# An antibody Fv against an endonuclease/exonuclease/phosphatase family protein

The target was an endonuclease/exonuclease/phosphatase family protein from Bacillaceae.

Target sequence: MNNFAKKNVNNKAVILGDYNTGLSEDAQGVPFYGMEFMRNLLDLGWIDTWRYTHGNFSGYSWYSTKGNGFRIDHVFASPILYEVILESYFSHQERMSKISDHSVLIVELAI

Starting Fv, numbered sequentially along each chain: VH: EVQLQQSGTVLARPGASVKMSCEASGYTFGDDIIHWVKQRPGQGLEWIGAIDLENGDTSYIQKFKGKAKLTAVTSTTSVYMELSSLTNEDSAVYYCTLRLPPGSLYYWGQGTLVTVSA VL: EIVLTQSPVTLSVTPGDSVSLSCRASRDILKNLHWFQQTSHESPRLLIKYASHSASGIPSRFSGSGSGTDFTLSINSVETEDFGMYFCQQRYDTPYTFGGGTKLEIK

Folding the sequences together gives this model.
């Protein structure tokens, strides 16, 4: 993953999935292991699309059995794509209806 | 259809408090953040703060910390803004707004007029 | 917090003129700058999202450009319904501040 990020930072690319990690502001309760991975992506210039569209608000894609929320689902866009990011948001119905234990991250890009 | 319905006009005395409401209807999902905006007569728009209906998280501009308090009712899509220690500077129209990410649609309530006079 | 400076404060024009309105941010906000129109008696409406993308149903005479700190709203061939207030808002980071506005008025 880190090697792909370095190779593609100057190309039109996205990296998506359940990372099982984030930054400290993405967790209630205990801190993530592996936050350095996320910081390395940001330091290379990758754009956390959800953070870009939500500023310093909190939002969570998964909840622990104690009820603590965590944002562990992310889409990162390479820097050249910043002009085309329109929306990045979670649909919570899938998690709340128990079809999935994660909310669905939806990203809209201008073509 | 998406609607933001706000509570009616308030006449208040200096030093009092007012609590106004905003009820959102006609949508079923997305990030549910309600924002509040002040507009004095003949003046520009001033962002006050916002509340996330999913988790109750709030954000305020510094000028309104301790002045405005945003709350939400967990069983409905209603939010409330309370303004305290009213002065003439608080006389304004107060809007609630909601942005729905699909299509970047931006909805505004009709506004609540607050008039503070002795 | 991020300060948005709009200029000019007032712009007097005749219908048919083309105009440009400026919004400058106190720091780099990429393209997370949005333009609103407010005519009398109504709540504002969104014209341009993310600096350059028209909102649904907005006439093609409205366009936006810019990134970073300098942004422009252009109106080609102003029509009589266009007179009113124009505000920029950044949504890069909270607090989501507005510019002071530009009043577009008939000469």

All structures and binding outcomes here come from computational prediction, and none was measured.

## CDR-L1 and CDR-L3

The first candidate, VL N32→M in CDR-L1, ranked lower than the starting design, which remained the reference (the best design so far). A polar amide became a flexible, hydrophobic chain, but neither design had a reliable placement on the target, so contacts could not explain the difference.

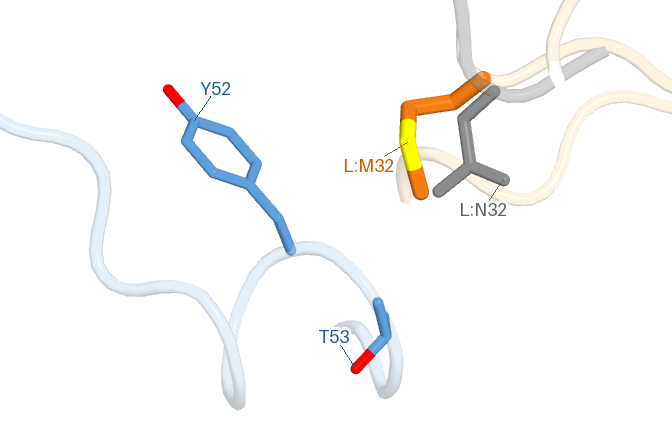
VL N32→M near target Y52 and T53, with the old side chain gray, the new one orange and the target's residues blue. Dashes in these pictures mark polar contacts in a single prediction; the text counts only contacts that most of the models share.

VL Y92→W in CDR-L3 was predicted to bind more weakly. The larger ring system left the docking just as uncertain, and tyrosine stayed.

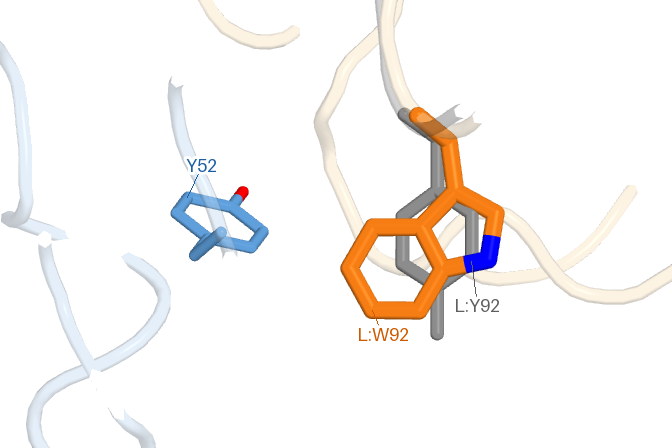
VL Y92→W near target Y52.

## CDR-H2

With VH A50→M, predicted binding was reduced. A long side chain replaced a methyl group, again without a trustworthy model of the complex to interpret.

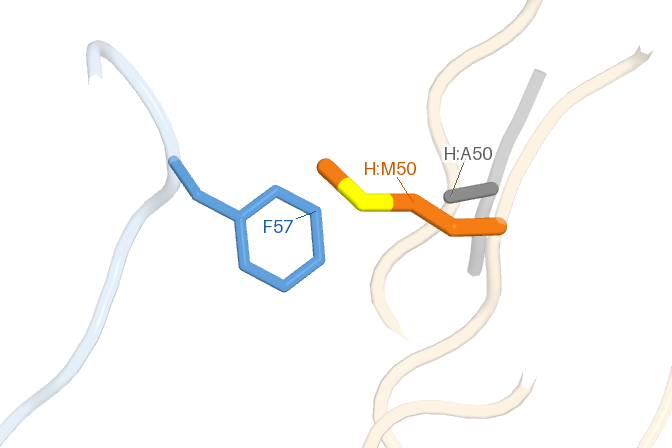
VH A50→M near target F57.

VH D52→Y ranked higher and became the reference. The Fv now adopted a credible binding position, with the tyrosine against the target's W50 and loop residues F57, S58 and G59. A broad ring probably suited this partly aromatic surface better than a short, charged carboxylate, which is costly to strip of water.

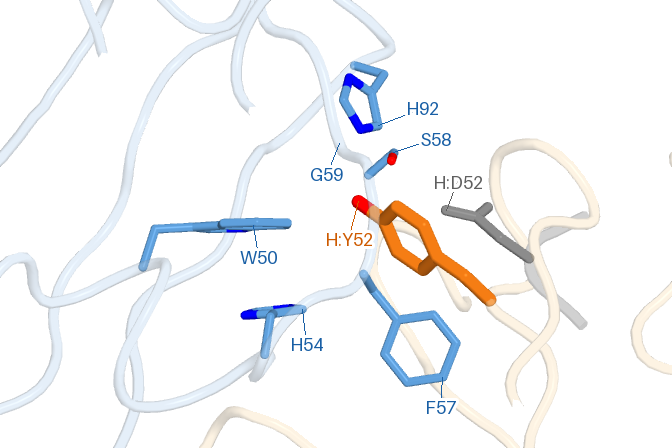
VH D52→Y with target W50, H54, F57, S58, G59 and H92.

## CDR-H3 and CDR-H1

The modelled interface improved with VH P101→Y in CDR-H3, and the mutation was carried forward. Proline had rested on the target's strand residues E87 and Y89; tyrosine kept those contacts and also reached target H54 in a helix. VH D31 gained a hydrogen bond to target H92, and the VH G103 backbone switched its bond from target E108 to E87. Meanwhile, E87 lost a salt bridge with VH R99 and a hydrogen bond from VH S104. Spanning helix and strand may have outweighed those losses.

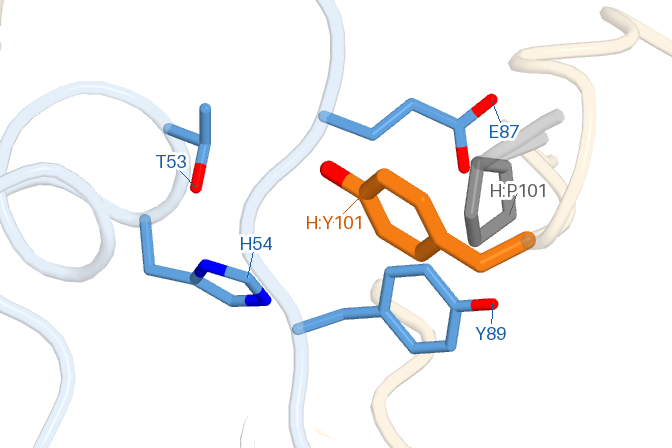
VH P101→Y with target T53, H54, E87 and Y89.

At the same position, VH Y101→D was predicted to bind far more weakly. Aspartate touched only target Y89, giving up H54 and E87. It offered little packing surface and probably brought an unwelcome negative charge near E87. A restored hydrogen bond from VH S104 to E87 and a new salt bridge between VL K31 and target E83 did not compensate.

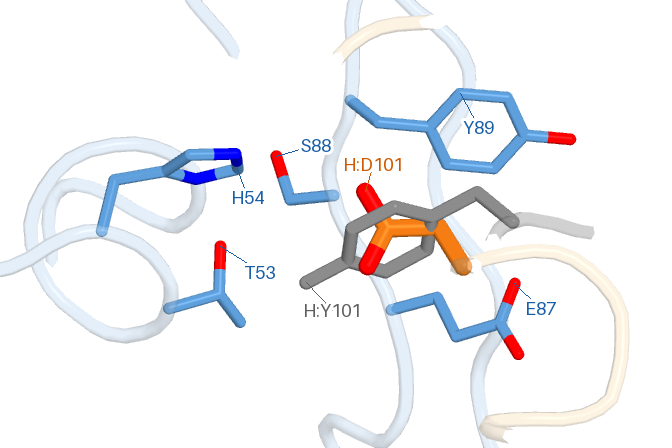
VH Y101→D with target H54, E87 and Y89.

VH D31→N in CDR-H1 ranked lower than the reference. Aspartate had hydrogen-bonded to target W50, H54 and H92 and to the F90 backbone, while lying against H54, Y89 and F90. Asparagine kept only the bond to the F90 backbone. Nearby, VH I33 lost target H54, VH Y52 lost target G59, and VH E54 lost its salt bridge with target R95. The amide is almost the same size as the carboxylate, so the network probably depended on negative charge or on both oxygens accepting hydrogen bonds.

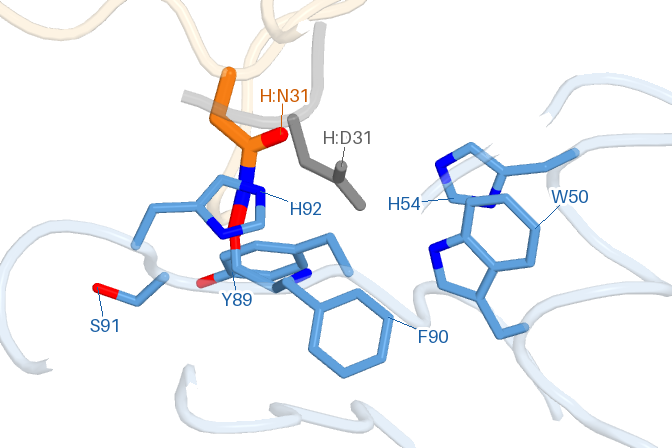
VH D31→N with target W50, H54, Y89, F90 and H92.

## Around the target's F57 loop

The modelled interface deteriorated sharply with VL Y96→I in CDR-L3. Tyrosine had lain against target F57, whereas with isoleucine the complex could no longer be placed reliably. This suggested that hydrophobicity alone could not replace a flat ring here.

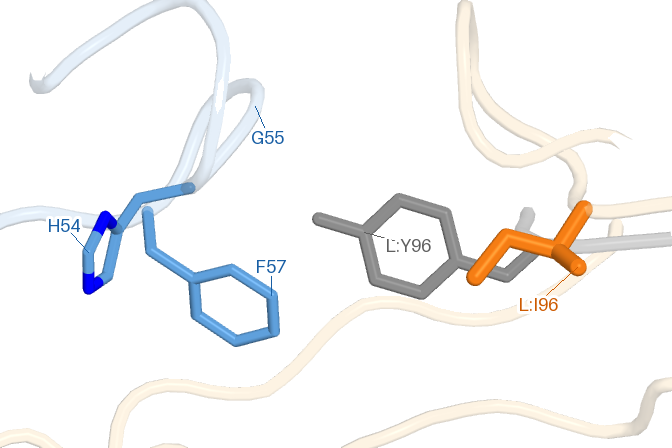
VL Y96→I with target H54, G55 and F57.

VH A50→V ranked far lower. Alanine had also touched target F57, and valine likewise left the docking uncertain. Since methionine had fared poorly here too, the likeliest reading was that there was little room beyond a methyl group.

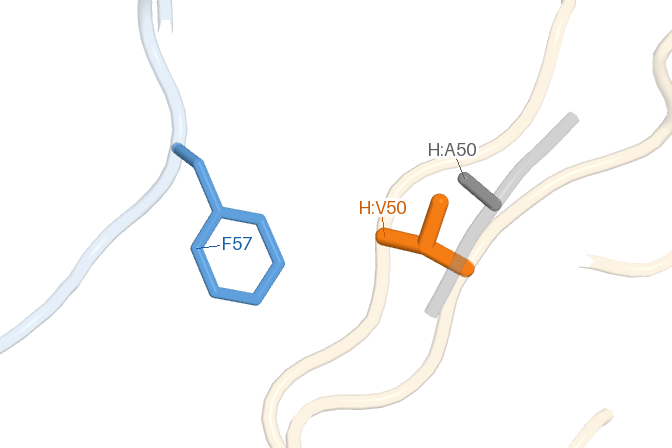
VH A50→V near target F57.

Predicted binding was reduced by VH Y52→W. Tryptophan held on to target W50 and G59 and added H54, but lost F57 and S58. Although VL T94 picked up contact with F57, VH D31 lost its backbone hydrogen bond to target H54, its bond to H92 and its packing on F90. The bulkier ring seemed to disturb the neighbouring network, so tyrosine stayed.

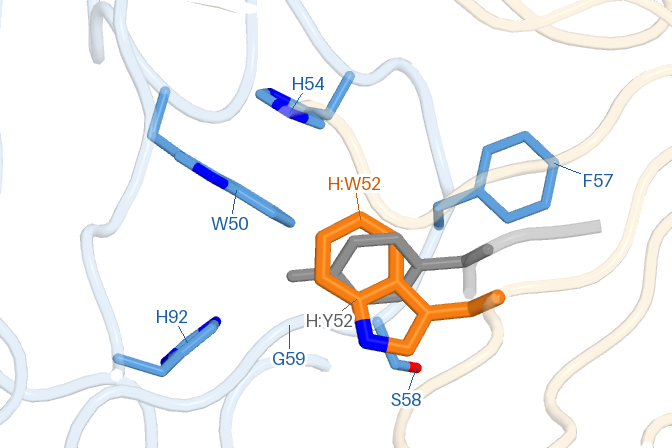
VH Y52→W with target W50, H54, F57, S58, G59 and H92.

VL T94→V in CDR-L3 was predicted to bind more weakly. Valine has threonine's shape with a methyl in place of the hydroxyl, and the hydrogen bond to target N56 became a simple packing contact. VL Y96 also lost target F57, and the VL K31 backbone lost its bond to target Y52. The hydroxyl probably helped hold VL in position.

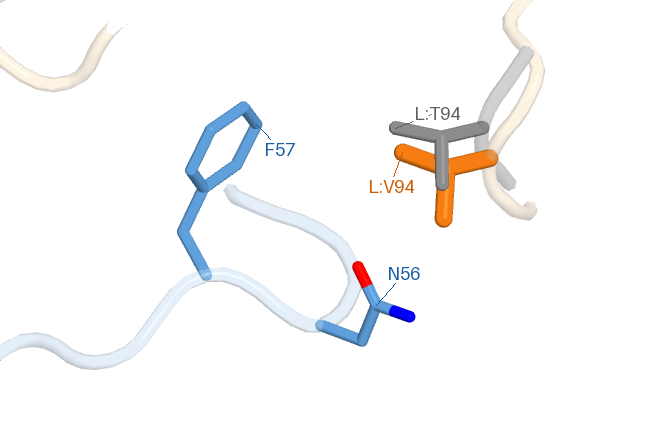
VL T94→V with target N56 and F57.

## The VL loops and CDR-H3

Predicted binding was improved by VL K31→Y in CDR-L1, giving a new reference. Like lysine, tyrosine hydrogen-bonded through its backbone to target Y52 and lay against helix residues Y82 and E83. Elsewhere, VL H53 gained a bond to the E83 backbone, while VL S67 lost its hydrogen bond and packing with Y82. With its own partners unchanged, the gain was hard to assign, though a rigid ring may have covered this patch better than a flexible, charged chain.

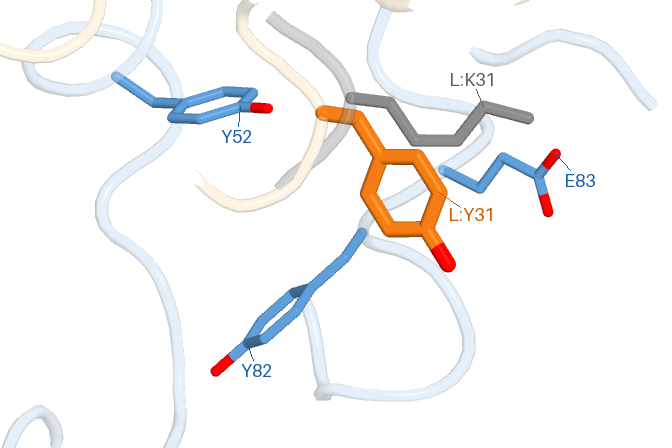
VL K31→Y with target Y52, Y82 and E83.

VH P102→S in CDR-H3 ranked lower. Both residues touched target Y89, but with serine the backbones of VH G103 and S104 lost their hydrogen bonds to target E87. In exchange, VH R99 formed a salt bridge with E87, VH Y101 reached target T53, and VL Y50 bonded to the target's L86 backbone. Proline restricts backbone motion and may have held the loop in a shape that suited E87.

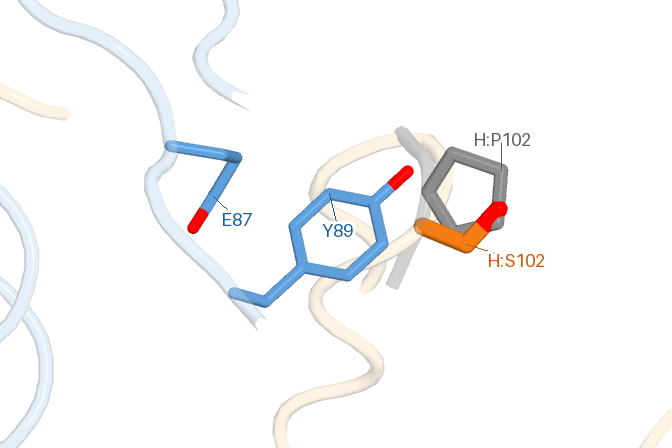
VH P102→S with target E87 and Y89.

With VL Y96→F, predicted binding was essentially unchanged, and the reference was kept. Phenylalanine retained target F57 and added G55. VH Y52 gained a hydrogen bond to target H92 and VL T94 touched F57, while VL D93 lost its bond to target N56. The hydroxyl at this position appeared dispensable.

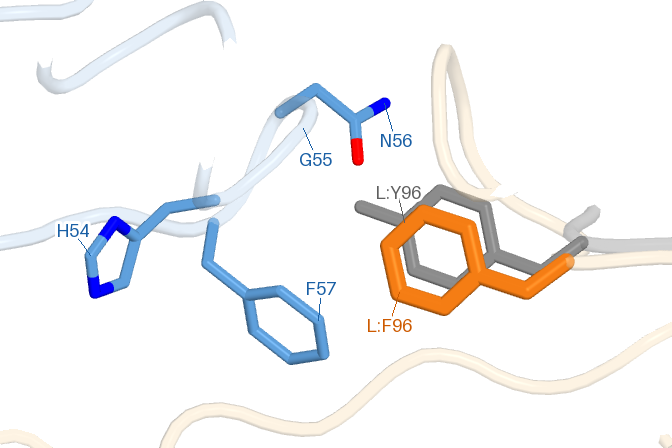
VL Y96→F with target H54, G55, N56 and F57.

VH Y106→F in CDR-H3 was predicted to bind more weakly. Neither residue made lasting contact with the target, so the interface offered no explanation. The hydroxyl may have supported the Fv's own structure.

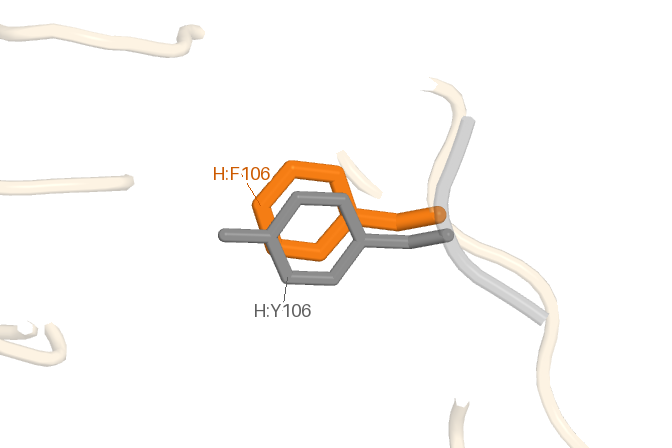
VH Y106→F, with no target residue close enough to be drawn.

The modelled interface deteriorated markedly with VL Y31→R. Arginine preserved the backbone bond to target Y52 and the packing on Y82 and E83, and even added a bond to the E83 backbone. The loss of VL D93's bond to target N56 hardly explained so large a drop. Still, tyrosine had now outranked both lysine and arginine, suggesting that this patch preferred a ring to a positive charge despite the acidic E83.

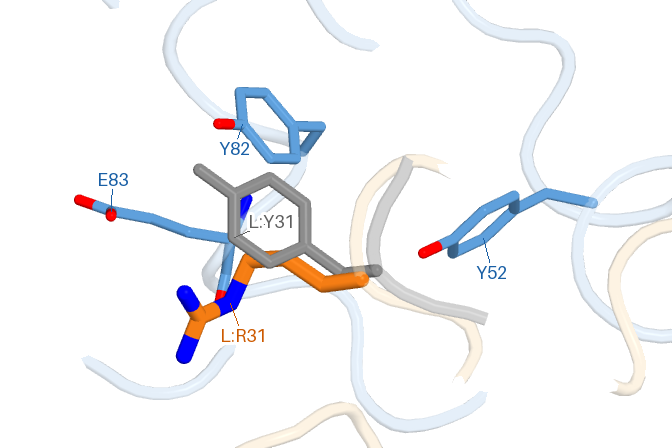
VL Y31→R with target Y52, Y82 and E83.

VH Y101→P, a return to the starting residue, ranked far lower. Proline kept target E87 and Y89 but could not reach H54. The bonds from VH D31 to target H92 and from the VH G103 backbone to E87 disappeared, while the VH R99 salt bridge with E87 returned. This largely reversed the earlier changes, supporting the idea that the tyrosine also organized its neighbours.

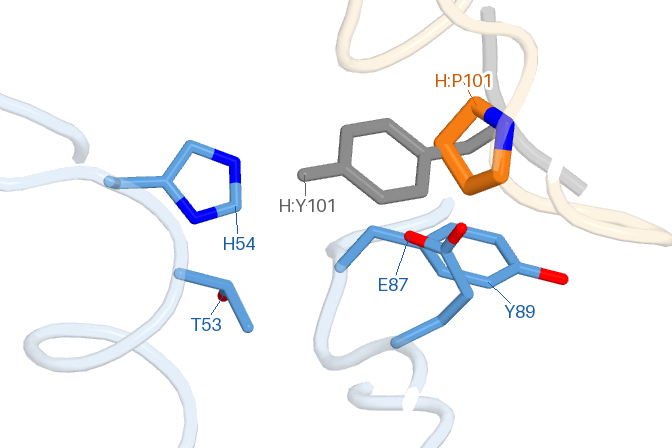
VH Y101→P with target T53, H54, E87 and Y89.

VL Y96→W ranked about level with the reference, which stayed in place. Tryptophan maintained contact with target F57 and extended to H54 without a clear benefit. Tyrosine, phenylalanine and tryptophan were all tolerated where isoleucine was not, pointing to a need for an aromatic face.

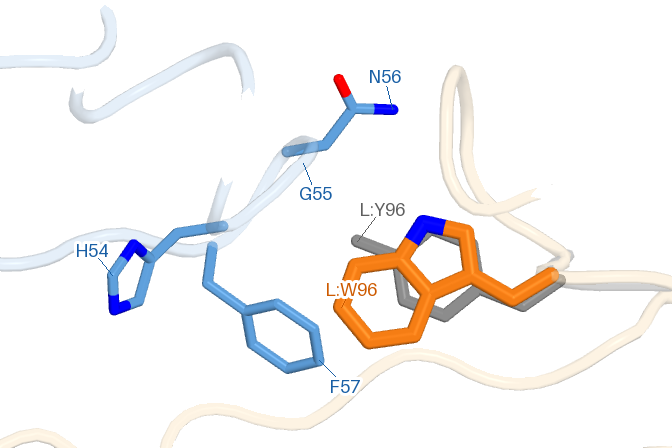
VL Y96→W with target H54, G55, N56 and F57.

## The whole interface

The best design carried VH D52→Y / VH P101→Y / VL K31→Y. It ranked far higher than the start, although its predicted interface was only moderately confident.

Final sequence: VH: EVQLQQSGTVLARPGASVKMSCEASGYTFGDDIIHWVKQRPGQGLEWIGAIYLENGDTSYIQKFKGKAKLTAVTSTTSVYMELSSLTNEDSAVYYCTLRLYPGSLYYWGQGTLVTVSA VL: EIVLTQSPVTLSVTPGDSVSLSCRASRDILYNLHWFQQTSHESPRLLIKYASHSASGIPSRFSGSGSGTDFTLSINSVETEDFGMYFCQQRYDTPYTFGGGTKLEIK

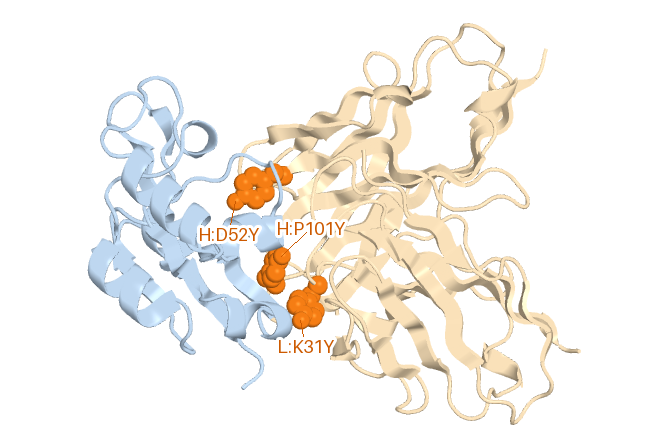
The final complex, with the target pale blue, the Fv pale orange and the side chains that differ from the start as orange spheres.

The predictions favored tyrosine on three patches of this target: VH 52 against the target's F57–G59 loop, VH 101 across its H54, E87 and Y89, and VL 31 on its Y82 and E83. Target F57 was best served by an aromatic ring at VL 96 and a small alanine at VH 50. Among polar contacts, the models preferred aspartate at VH 31 for target W50, H54 and H92, and threonine at VL 94 for target N56. They also favored proline at VH 102, next to the backbone bonds to target E87.

The predictions argued against enlarging VH A50 or VH Y52, neutralizing VH D31, removing the ring at VH 101 or VL 96, placing a positive charge at VL 31, and dropping the hydroxyl of VL T94 or VH Y106. Extra salt bridges did not rescue candidates that lost ring packing or backbone hydrogen bonds. Overall, the models favored well-fitted aromatic side chains that left the surrounding hydrogen-bond network in place.